The target, a response regulator transcription factor from Chitinophagaceae (possibly a single domain): MKKVMIIEDDEAILDALSIIFTRAGYETSGFINGNFLLEGEFDIPDLFVIDKLLLGVDGLDICKYLKGLPATQHLPIIILSATPYLQEQVKRAGADGYLEKPFSNNNLLQLAEDLLNGTNRPLH

The starting antibody Fv: VH: EVKLEESGGGLVQPGRSMKLSCVASGFDFSFHKMNWVRQSPEKGLEWIAQIKSKYQNLETYYSDSVKGRFTISRDDSKSSVYLQMKNLRSEDMGIYYCTWAAVGESNWGQGTSVTVSS VL: DVVMTQTPLSLPVSLGDQASISCRSSQSLLKSNGKNSLHWYLQKPGQSPKLLIHRASERASGVPDRFSGSGSGTDFTLKISRVEAEDLGVYFCSQSLNGRWTFGGGTKLELK

Structure prediction before any mutation:
Amino acid sequence: MKKVMIIEDDEAILDALSIIFTRAGYETSGFINGNFLLEGEFDIPDLFVIDKLLLGVDGLDICKYLKGLPATQHLPIIILSATPYLQEQVKRAGADGYLEKPFSNNNLLQLAEDLLNGTNRPLH
Amino acid sequence: EVKLEESGGGLVQPGRSMKLSCVASGFDFSFHKMNWVRQSPEKGLEWIAQIKSKYQNLETYYSDSVKGRFTISRDDSKSSVYLQMKNLRSEDMGIYYCTWAAVGESNWGQGTSVTVSS
Amino acid sequence: DVVMTQTPLSLPVSLGDQASISCRSSQSLLKSNGKNSLHWYLQKPGQSPKLLIHRASERASGVPDRFSGSGSGTDFTLKISRVEAEDLGVYFCSQSLNGRWTFGGGTKLELK
Repeated sequence: MKKVMIIEDDEAILDALSIIFTRAGYETSGFINGNFLLEGEFDIPDLFVIDKLLLGVDGLDICKYLKGLPATQHLPIIILSATPYLQEQVKRAGADGYLEKPFSNNNLLQLAEDLLNGTNRPLH
Repeated sequence: EVKLEESGGGLVQPGRSMKLSCVASGFDFSFHKMNWVRQSPEKGLEWIAQIKSKYQNLETYYSDSVKGRFTISRDDSKSSVYLQMKNLRSEDMGIYYCTWAAVGESNWGQGTSVTVSS
Repeated sequence: DVVMTQTPLSLPVSLGDQASISCRSSQSLLKSNGKNSLHWYLQKPGQSPKLLIHRASERASGVPDRFSGSGSGTDFTLKISRVEAEDLGVYFCSQSLNGRWTFGGGTKLELK
């Protein structure tokens, strides 16, 4: 069973994302911010799904941090954003995927599957 | 490759002050909390102080043995962490390491020796 | 603070022997996520400590599989299935439960 860590400060969106991935057969862990990751002690998932706009550490800074950490640098990271035209910023942060809100559940799940199977193109 | 290099140790008389430095490379220093750990024959390995990243408001923490006498600080522009030691005692003698840890990772410098002797 | 007690203090071995080192904590190191905040280090002469095992049983990158960690709660063991010359040195356990690290007193693995 693949593990997905979801970081989203809107609890309703976090709950919806958790349901989407759980129903697709993932083990999910959801957090309202990513600050705990900077403590350096966390369970390593197979995939990160991180909202760009977060209270505390910004989603792109979390992405840069994870990509600079040996234990997580090769793991896929999807950035979610309500702000359009962030593809270049997301790419520079090292993210493997990007979805502009609103997005369909199927598009999110397909991107996740592609990244976990290594058939992905950056910045979907 | 991650590298941590301590400096500033040496011989110091009891009651005097000394400042240790640690320069980091091979990772994005600004994201990481940093620690000082000392090693002595009498007490073994002893955690001394921690400073959080700027994203964690640069919060500082100290062991009870040094609280009020030692100050940890950092300069992200120089990728450096410091330990200002005041009112040194003989029990502060040892090798001081700067270190950080993350999941599955632990990186220590070579250490700098502090000798407290009259 | 959490007190870490290691035994033995010295462990004389011959190359090829199996070695076993015990670590006991004054309180449980088991976190709510089911992982223990217990780590093992090796310090070779003239070197700084190097991580061998994190979270009781997970080998650090590049650590040979002859090293294994076990235990949970307050009692932990490090085993070396076949001691090699490069394994000689002082072994430390440590805990990181609340971010205030404490360390065992060390176990010196040395030739008979």

The site comprised an acidic stretch from target Leu38 to Ile44, together with Val57, a helical face bearing Asp61, Lys64 and Tyr65, and the loop from Leu69 to Ala71. Antibody residues are marked VH or VL, and numbering is sequential along each chain. All structures and binding outcomes described here were computed rather than measured.

## Variant 1: VH 31 and 53

VH phenylalanine 31 was changed to aspartate and VH serine 53 to methionine. The phenylalanine had rested against target Leu38, Asp61, Lys64 and Tyr65, while the serine grazed Leu38. In short, predicted binding was far worse. No reliable pose emerged, although a carboxylate near target Asp61 may have been repelled. The starting Fv remained the working design.

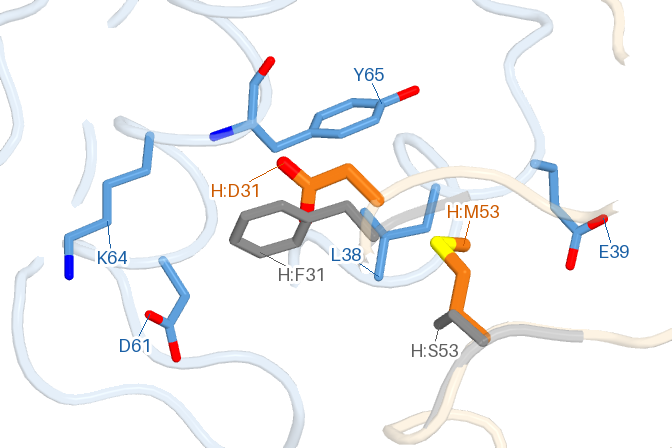
VH Phe31 to aspartate and Ser53 to methionine are laid onto the earlier pose, with old side chains gray, new ones orange, and target residues, including Leu38, Asp61 and Tyr65, blue. These views use one predicted model apiece and draw its polar contacts as dashes; only those that persist from model to model count as bonds in the text.

## Variant 2: VH 53 and VL 96

VH serine 53, at the edge of target Leu38, became leucine, and VL serine 96, hydrogen-bonded to target Glu41, became asparagine. Relative to the working design, the pair was predicted to disfavor complex formation strongly, and it was dropped. The Fv could not be placed with confidence; either larger side chain may have crowded the interface.

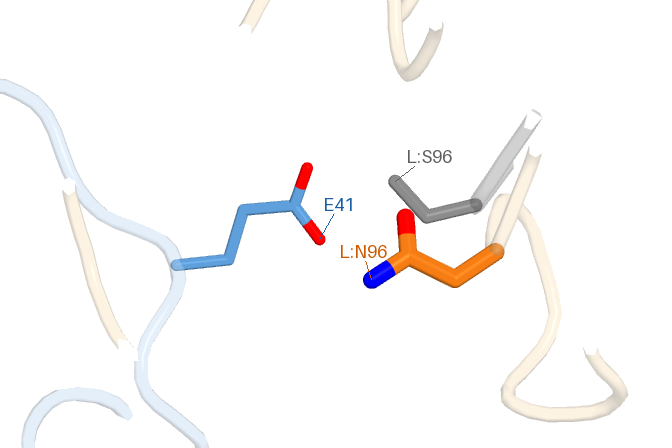
VL Ser96 to asparagine is shown beside target Glu41.

## Variant 3: VH 31 and 55

VH phenylalanine 31 was changed to leucine and VH tyrosine 55 to arginine. Both rings had touched target Leu38 and Asp61, and the tyrosine also covered Val57. The substitutions greatly weakened predicted binding and were discarded. No dependable structure resulted, but removing two neighboring rings plausibly cost too much packing.

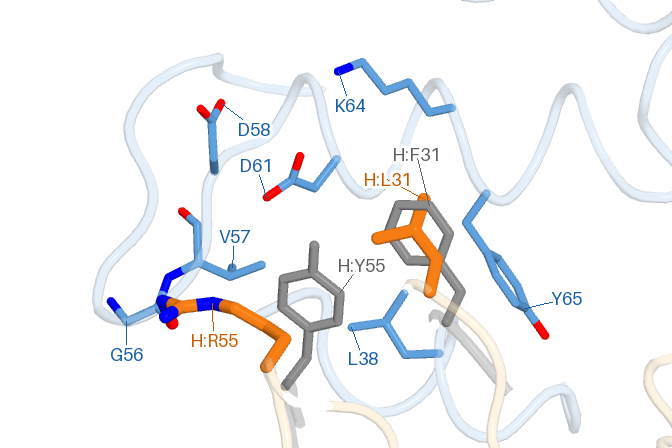
VH Phe31 to leucine and Tyr55 to arginine appear with target Leu38, Val57, Asp61 and Tyr65.

## Variant 4: VH 55 and VL 55

VH tyrosine 55, lying on target Leu38, Val57 and Asp61, became histidine, and VL arginine 55, salt-bridged to target Asp43, became valine. With both introduced, the modelled complex was about as tight as before, and the working design stood. Histidine kept the Leu38 and Asp61 contacts, but the Val57 contact and the salt bridge disappeared, as did the packing of VH Val103 on target Glu41. These interactions seemed dispensable here.

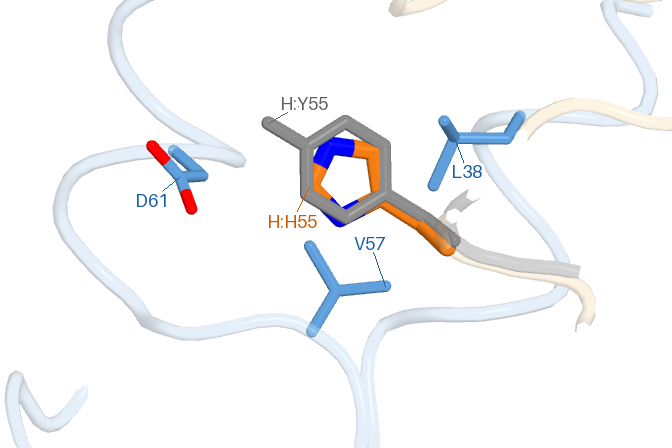
VH Tyr55 to histidine is shown against target Leu38, Val57 and Asp61.

## Variant 5: VL 33 and 55

VL asparagine 33 was changed to serine and VL arginine 55 to lysine. The first had brushed target Asp43, and the second had formed an ion pair with it. The prediction, briefly, was little change, and neither was kept. Serine still brushed Asp43, while lysine preserved the salt bridge and hydrogen-bonded to the target Phe42 backbone. One cation apparently served as well as the other.

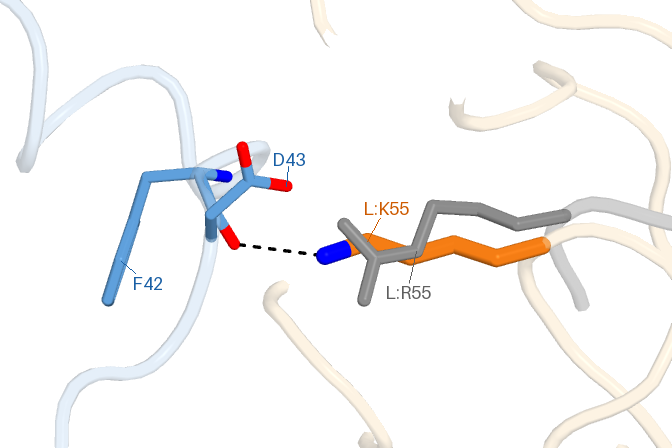
VL Arg55 to lysine appears beside target Phe42 and Asp43.

## Variant 6: VH 31 and 55

VH phenylalanine 31 became isoleucine and VH tyrosine 55 became arginine, again removing the rings over target Leu38 and Asp61. Against the working design, computed complex formation was much less favorable, and the pair was set aside. With no trustworthy pose, the inference was only that isoleucine suited this combination no better than leucine had.

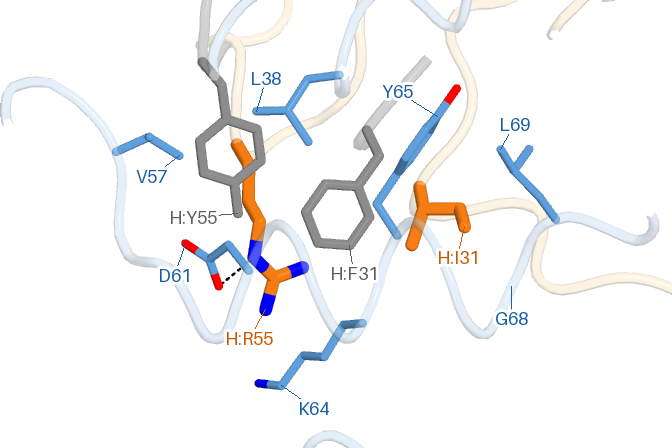
VH Phe31 to isoleucine and Tyr55 to arginine are drawn with target Leu38, Val57, Asp61 and Tyr65.

## Variant 7: VH 31 and 101

VH phenylalanine 31, on the target's helical face, was changed to proline, and VH alanine 101, just reaching target Gly40, to threonine. The pair left predicted binding essentially unchanged and was not adopted. Proline touched only target Tyr65, threonine made no lasting contact, and VL Glu58 came near the like-charged target Asp43. The contacts did not explain why losing the phenyl ring was tolerated.

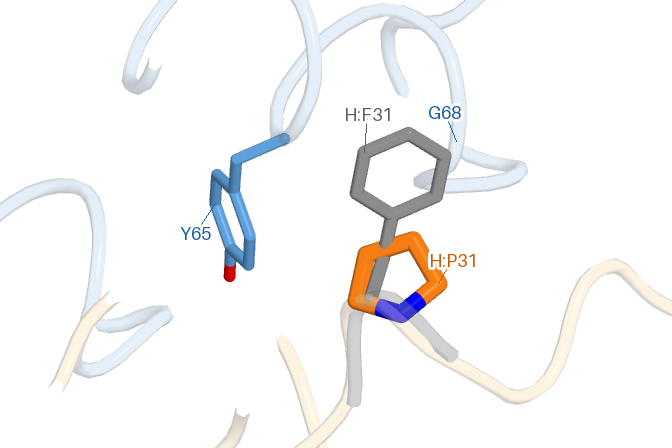
VH Phe31 to proline is shown near target Tyr65 and Gly68, with the old binder laid onto the new pose.

## Variant 8: VH 101 and 102

VH alanine 101 was changed to arginine and VH alanine 102 to valine. The former had skimmed target Gly40, and the latter had leaned on Leu69. When both were introduced, the predicted complex was tighter, and this became the working design.

Arginine lay against target Glu41 and formed a salt bridge with it, while valine contacted both Gly40 and Leu69. VL Lys31 lost its own bridge to Glu41, and VH Trp100 left Leu69. The larger side chains probably engaged these target residues more fully, though their contributions could not be separated.

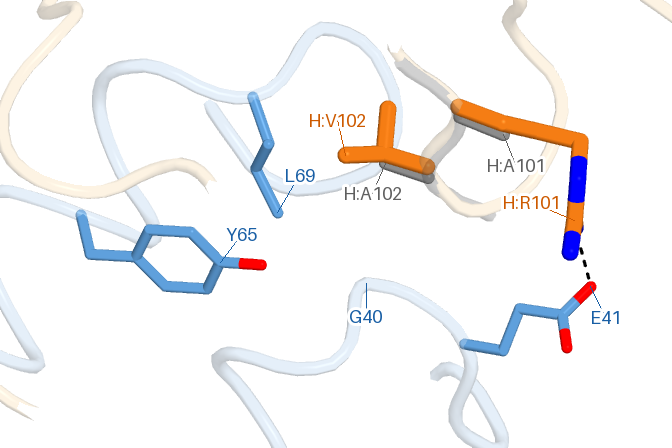
VH Ala101 to arginine and Ala102 to valine appear with target Gly40, Glu41, Tyr65 and Leu69.

## Variant 9: VH 31 and 103

VH phenylalanine 31, now against target Asp61, Lys64 and Tyr65, became valine, and VH valine 103 became tyrosine. VH Val103 had nestled among target Glu41, Phe42 and Ile44, with a main-chain hydrogen bond to Gly40. The computed verdict was much poorer binding, and the pair was rejected. No clear pose was found; tyrosine may have been too bulky, or the loss at VH 31 too costly.

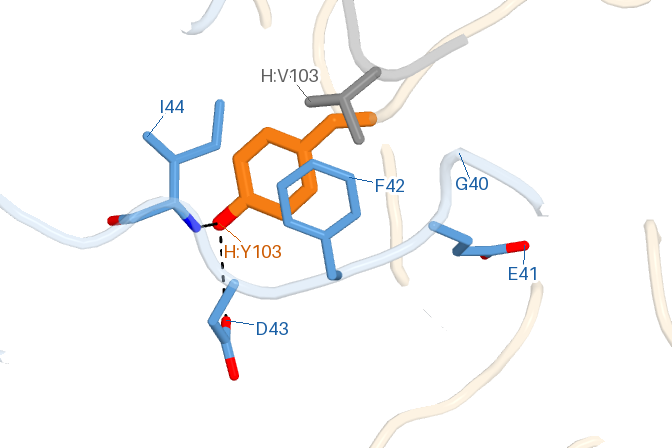
VH Val103 to tyrosine is shown along target Gly40 to Ile44.

## Variant 10: VH 31 and 56

VH phenylalanine 31 was changed to isoleucine and VH glutamine 56 to asparagine. They had supplied, respectively, packing on the target helix and a hydrogen bond to target Glu39. Compared with the working design, the variant was predicted to disfavor association sharply and was not retained. Its geometry was uncertain, but the shorter amide may have fallen short of Glu39, or branched isoleucine may have fitted the helix poorly.

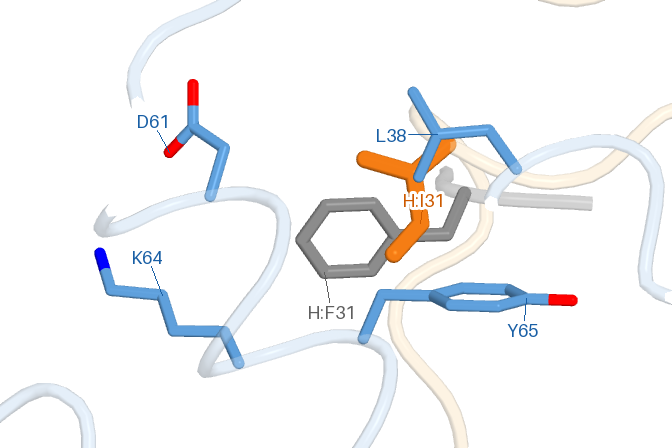
VH Phe31 to isoleucine is drawn with target Leu38, Asp61, Lys64 and Tyr65.

## Variant 11: VH 31 and 55

VH phenylalanine 31 and VH tyrosine 55, both touching target Asp61, were each changed to arginine. This severely weakened modelled binding, and the working design was kept. No credible pose remained. Charge complementary to Asp61 apparently could not replace the packing of the two rings.

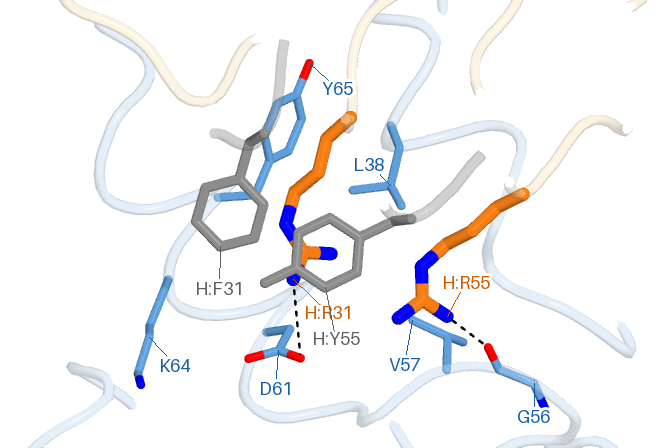
VH Phe31 and Tyr55, each changed to arginine, appear with target Leu38, Asp61, Lys64 and Tyr65.

## Variant 12: VH 103 and VL 35

VH valine 103, set against target Glu41, Phe42 and Ile44, became leucine, and VL lysine 35, in glancing contact with target Asp43, became isoleucine. With these in place, the computed complex was tighter, and both were carried forward. Leucine retained valine's contacts, including the main-chain hydrogen bond, and added packing on target Gly40. Isoleucine settled against Glu41. Together they probably covered this loop more closely with nonpolar surface.

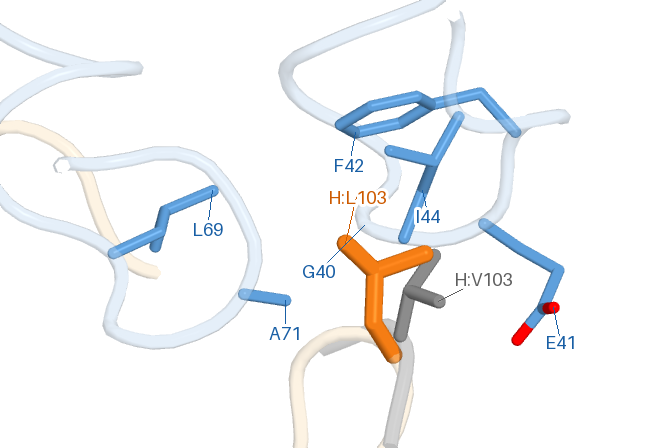
VH Val103 to leucine is shown among target Gly40, Glu41, Phe42 and Ile44.

## Variant 13: VH 31 and 103

VH phenylalanine 31, on the target helix, was changed to tyrosine, and VH leucine 103, on the target loop from Gly40 to Ile44, to tryptophan. In brief, far worse binding was expected, and neither was kept. There was no reliable pose, but a second large ring at VH 103 again suggested limited room. The added hydroxyl at VH 31 could also have contributed.

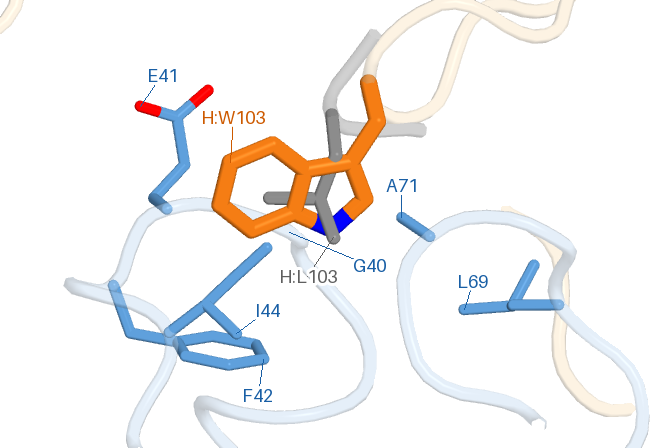
VH Leu103 to tryptophan appears with target Gly40, Phe42, Ile44 and Leu69.

## Variant 14: VL 99 and 100

VL glycine 99 was changed to asparagine and VL arginine 100 to lysine. Neither had touched the target consistently. Relative to the working design, the pair was predicted to favor complex formation, and it was adopted. Asparagine only grazed target Glu39 and lysine made no persistent contact, so the contacts left the gain unexplained.

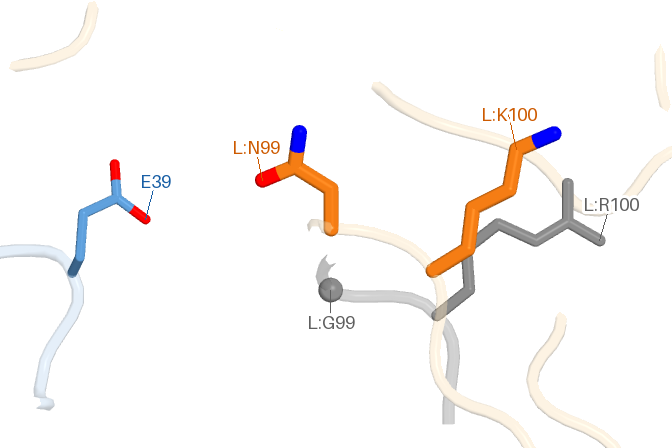
VL Gly99 to asparagine and Arg100 to lysine are drawn with target Glu39.

## Variant 15: VH 103 and 105

VH leucine 103 became glycine and VH glutamate 105 became isoleucine. The leucine had contacted target Gly40, Glu41, Phe42 and Ile44, and the glutamate had rested on Pro70. The substitutions greatly weakened predicted binding and were dropped. No pose was dependable, but glycine would have removed side-chain packing and may have loosened the loop that hydrogen-bonded to Gly40.

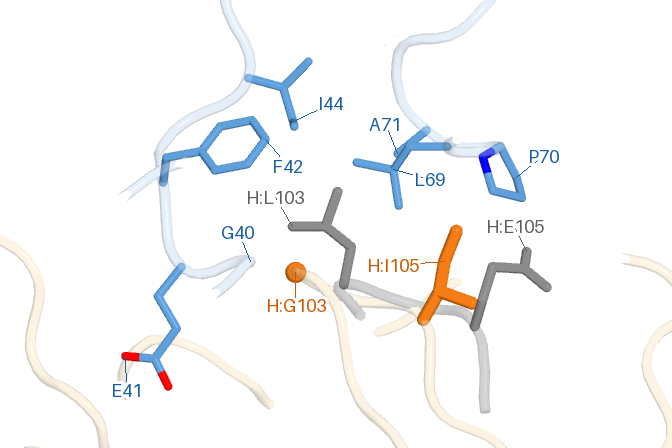
VH Leu103 to glycine and Glu105 to isoleucine appear with target Gly40, Phe42, Ile44 and Pro70.

## Variant 16: VH 105 and VL 96

VH glutamate 105, against target Pro70, was changed to tyrosine, and VL serine 96, by now without a stable target contact, to threonine. Once both were introduced, the modelled complex was tighter, and the variant became the working design. Tyrosine spanned target Pro70 and Ala71, whereas threonine found no regular partner. Aromatic rings pack well on proline, which made tyrosine a plausible contributor, although it was not tested alone.

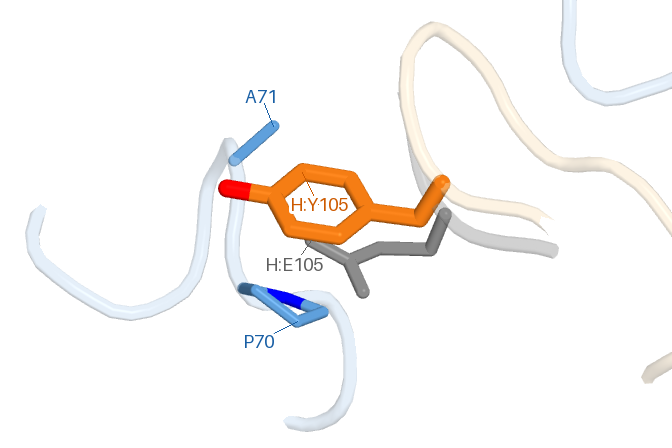
VH Glu105 to tyrosine is shown against target Pro70 and Ala71.

## Variant 17: VH 101 and VL 35

VH arginine 101, paired with target Glu41, became lysine, and VL isoleucine 35, now lying on target Glu41 and Phe42, became arginine. The prediction amounted to no real change, and the working design stood. Lysine kept the Glu41 salt bridge, while the new arginine exchanged packing for a bridge to target Asp43, perhaps a roughly even trade.

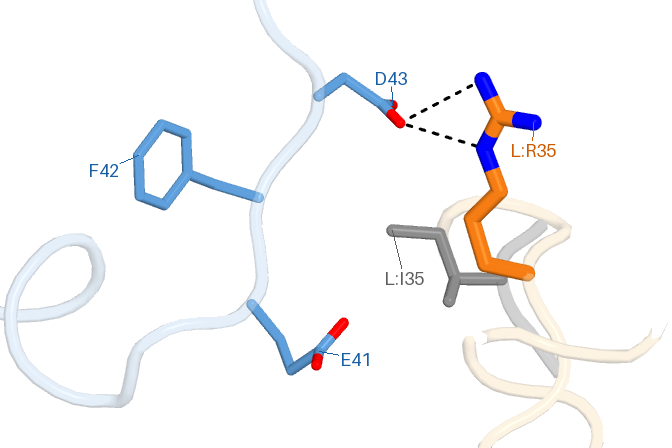
VL Ile35 to arginine appears beside target Glu41, Phe42 and Asp43.

## The resulting design and the target's preferences

The best design overall was variant 16, predicted to bind far better than the starting Fv: VH: EVKLEESGGGLVQPGRSMKLSCVASGFDFSFHKMNWVRQSPEKGLEWIAQIKSKYQNLETYYSDSVKGRFTISRDDSKSSVYLQMKNLRSEDMGIYYCTWRVLGYSNWGQGTSVTVSS VL: DVVMTQTPLSLPVSLGDQASISCRSSQSLLKSNGINSLHWYLQKPGQSPKLLIHRASERASGVPDRFSGSGSGTDFTLKISRVEAEDLGVYFCSQTLNNKWTFGGGTKLELK

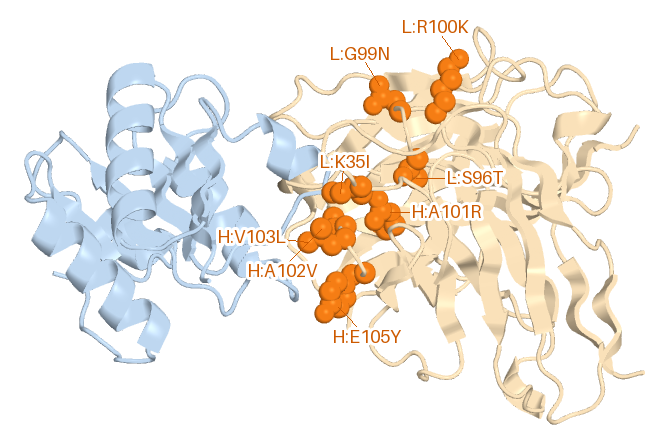
The whole final complex is shown with the target pale blue, the binder pale orange, and side chains differing from the start as orange spheres.

The predictions favored cations facing the target's glutamates: VH Lys33 and Lys52 at Glu39, supported by a hydrogen bond from VH Gln56, and VH Arg101 and VL Arg55 at Glu41. Lysine appeared acceptable at either arginine position, and a bridge to target Asp43 seemed optional.

Around these charges, they favored closely fitted nonpolar groups. Aliphatic VH Val102, VH Leu103 and VL Ile35 covered the target loop beginning at Gly40, with VH Leu103 also bonded to its backbone. Rings covered the rest: VH Tyr105 on target Pro70 and Ala71, VH Phe31 and His32 on Tyr65, and VH Tyr55, where histidine was tolerated, on Leu38 and Asp61.

The predictions disfavored variants with glycine or a large aromatic residue at VH 103, arginine at VH 55, or a bulkier residue at VH 53, along with every tested replacement of VH Phe31 except proline. Because substitutions always came in pairs, each of these single-position preferences remained an inference.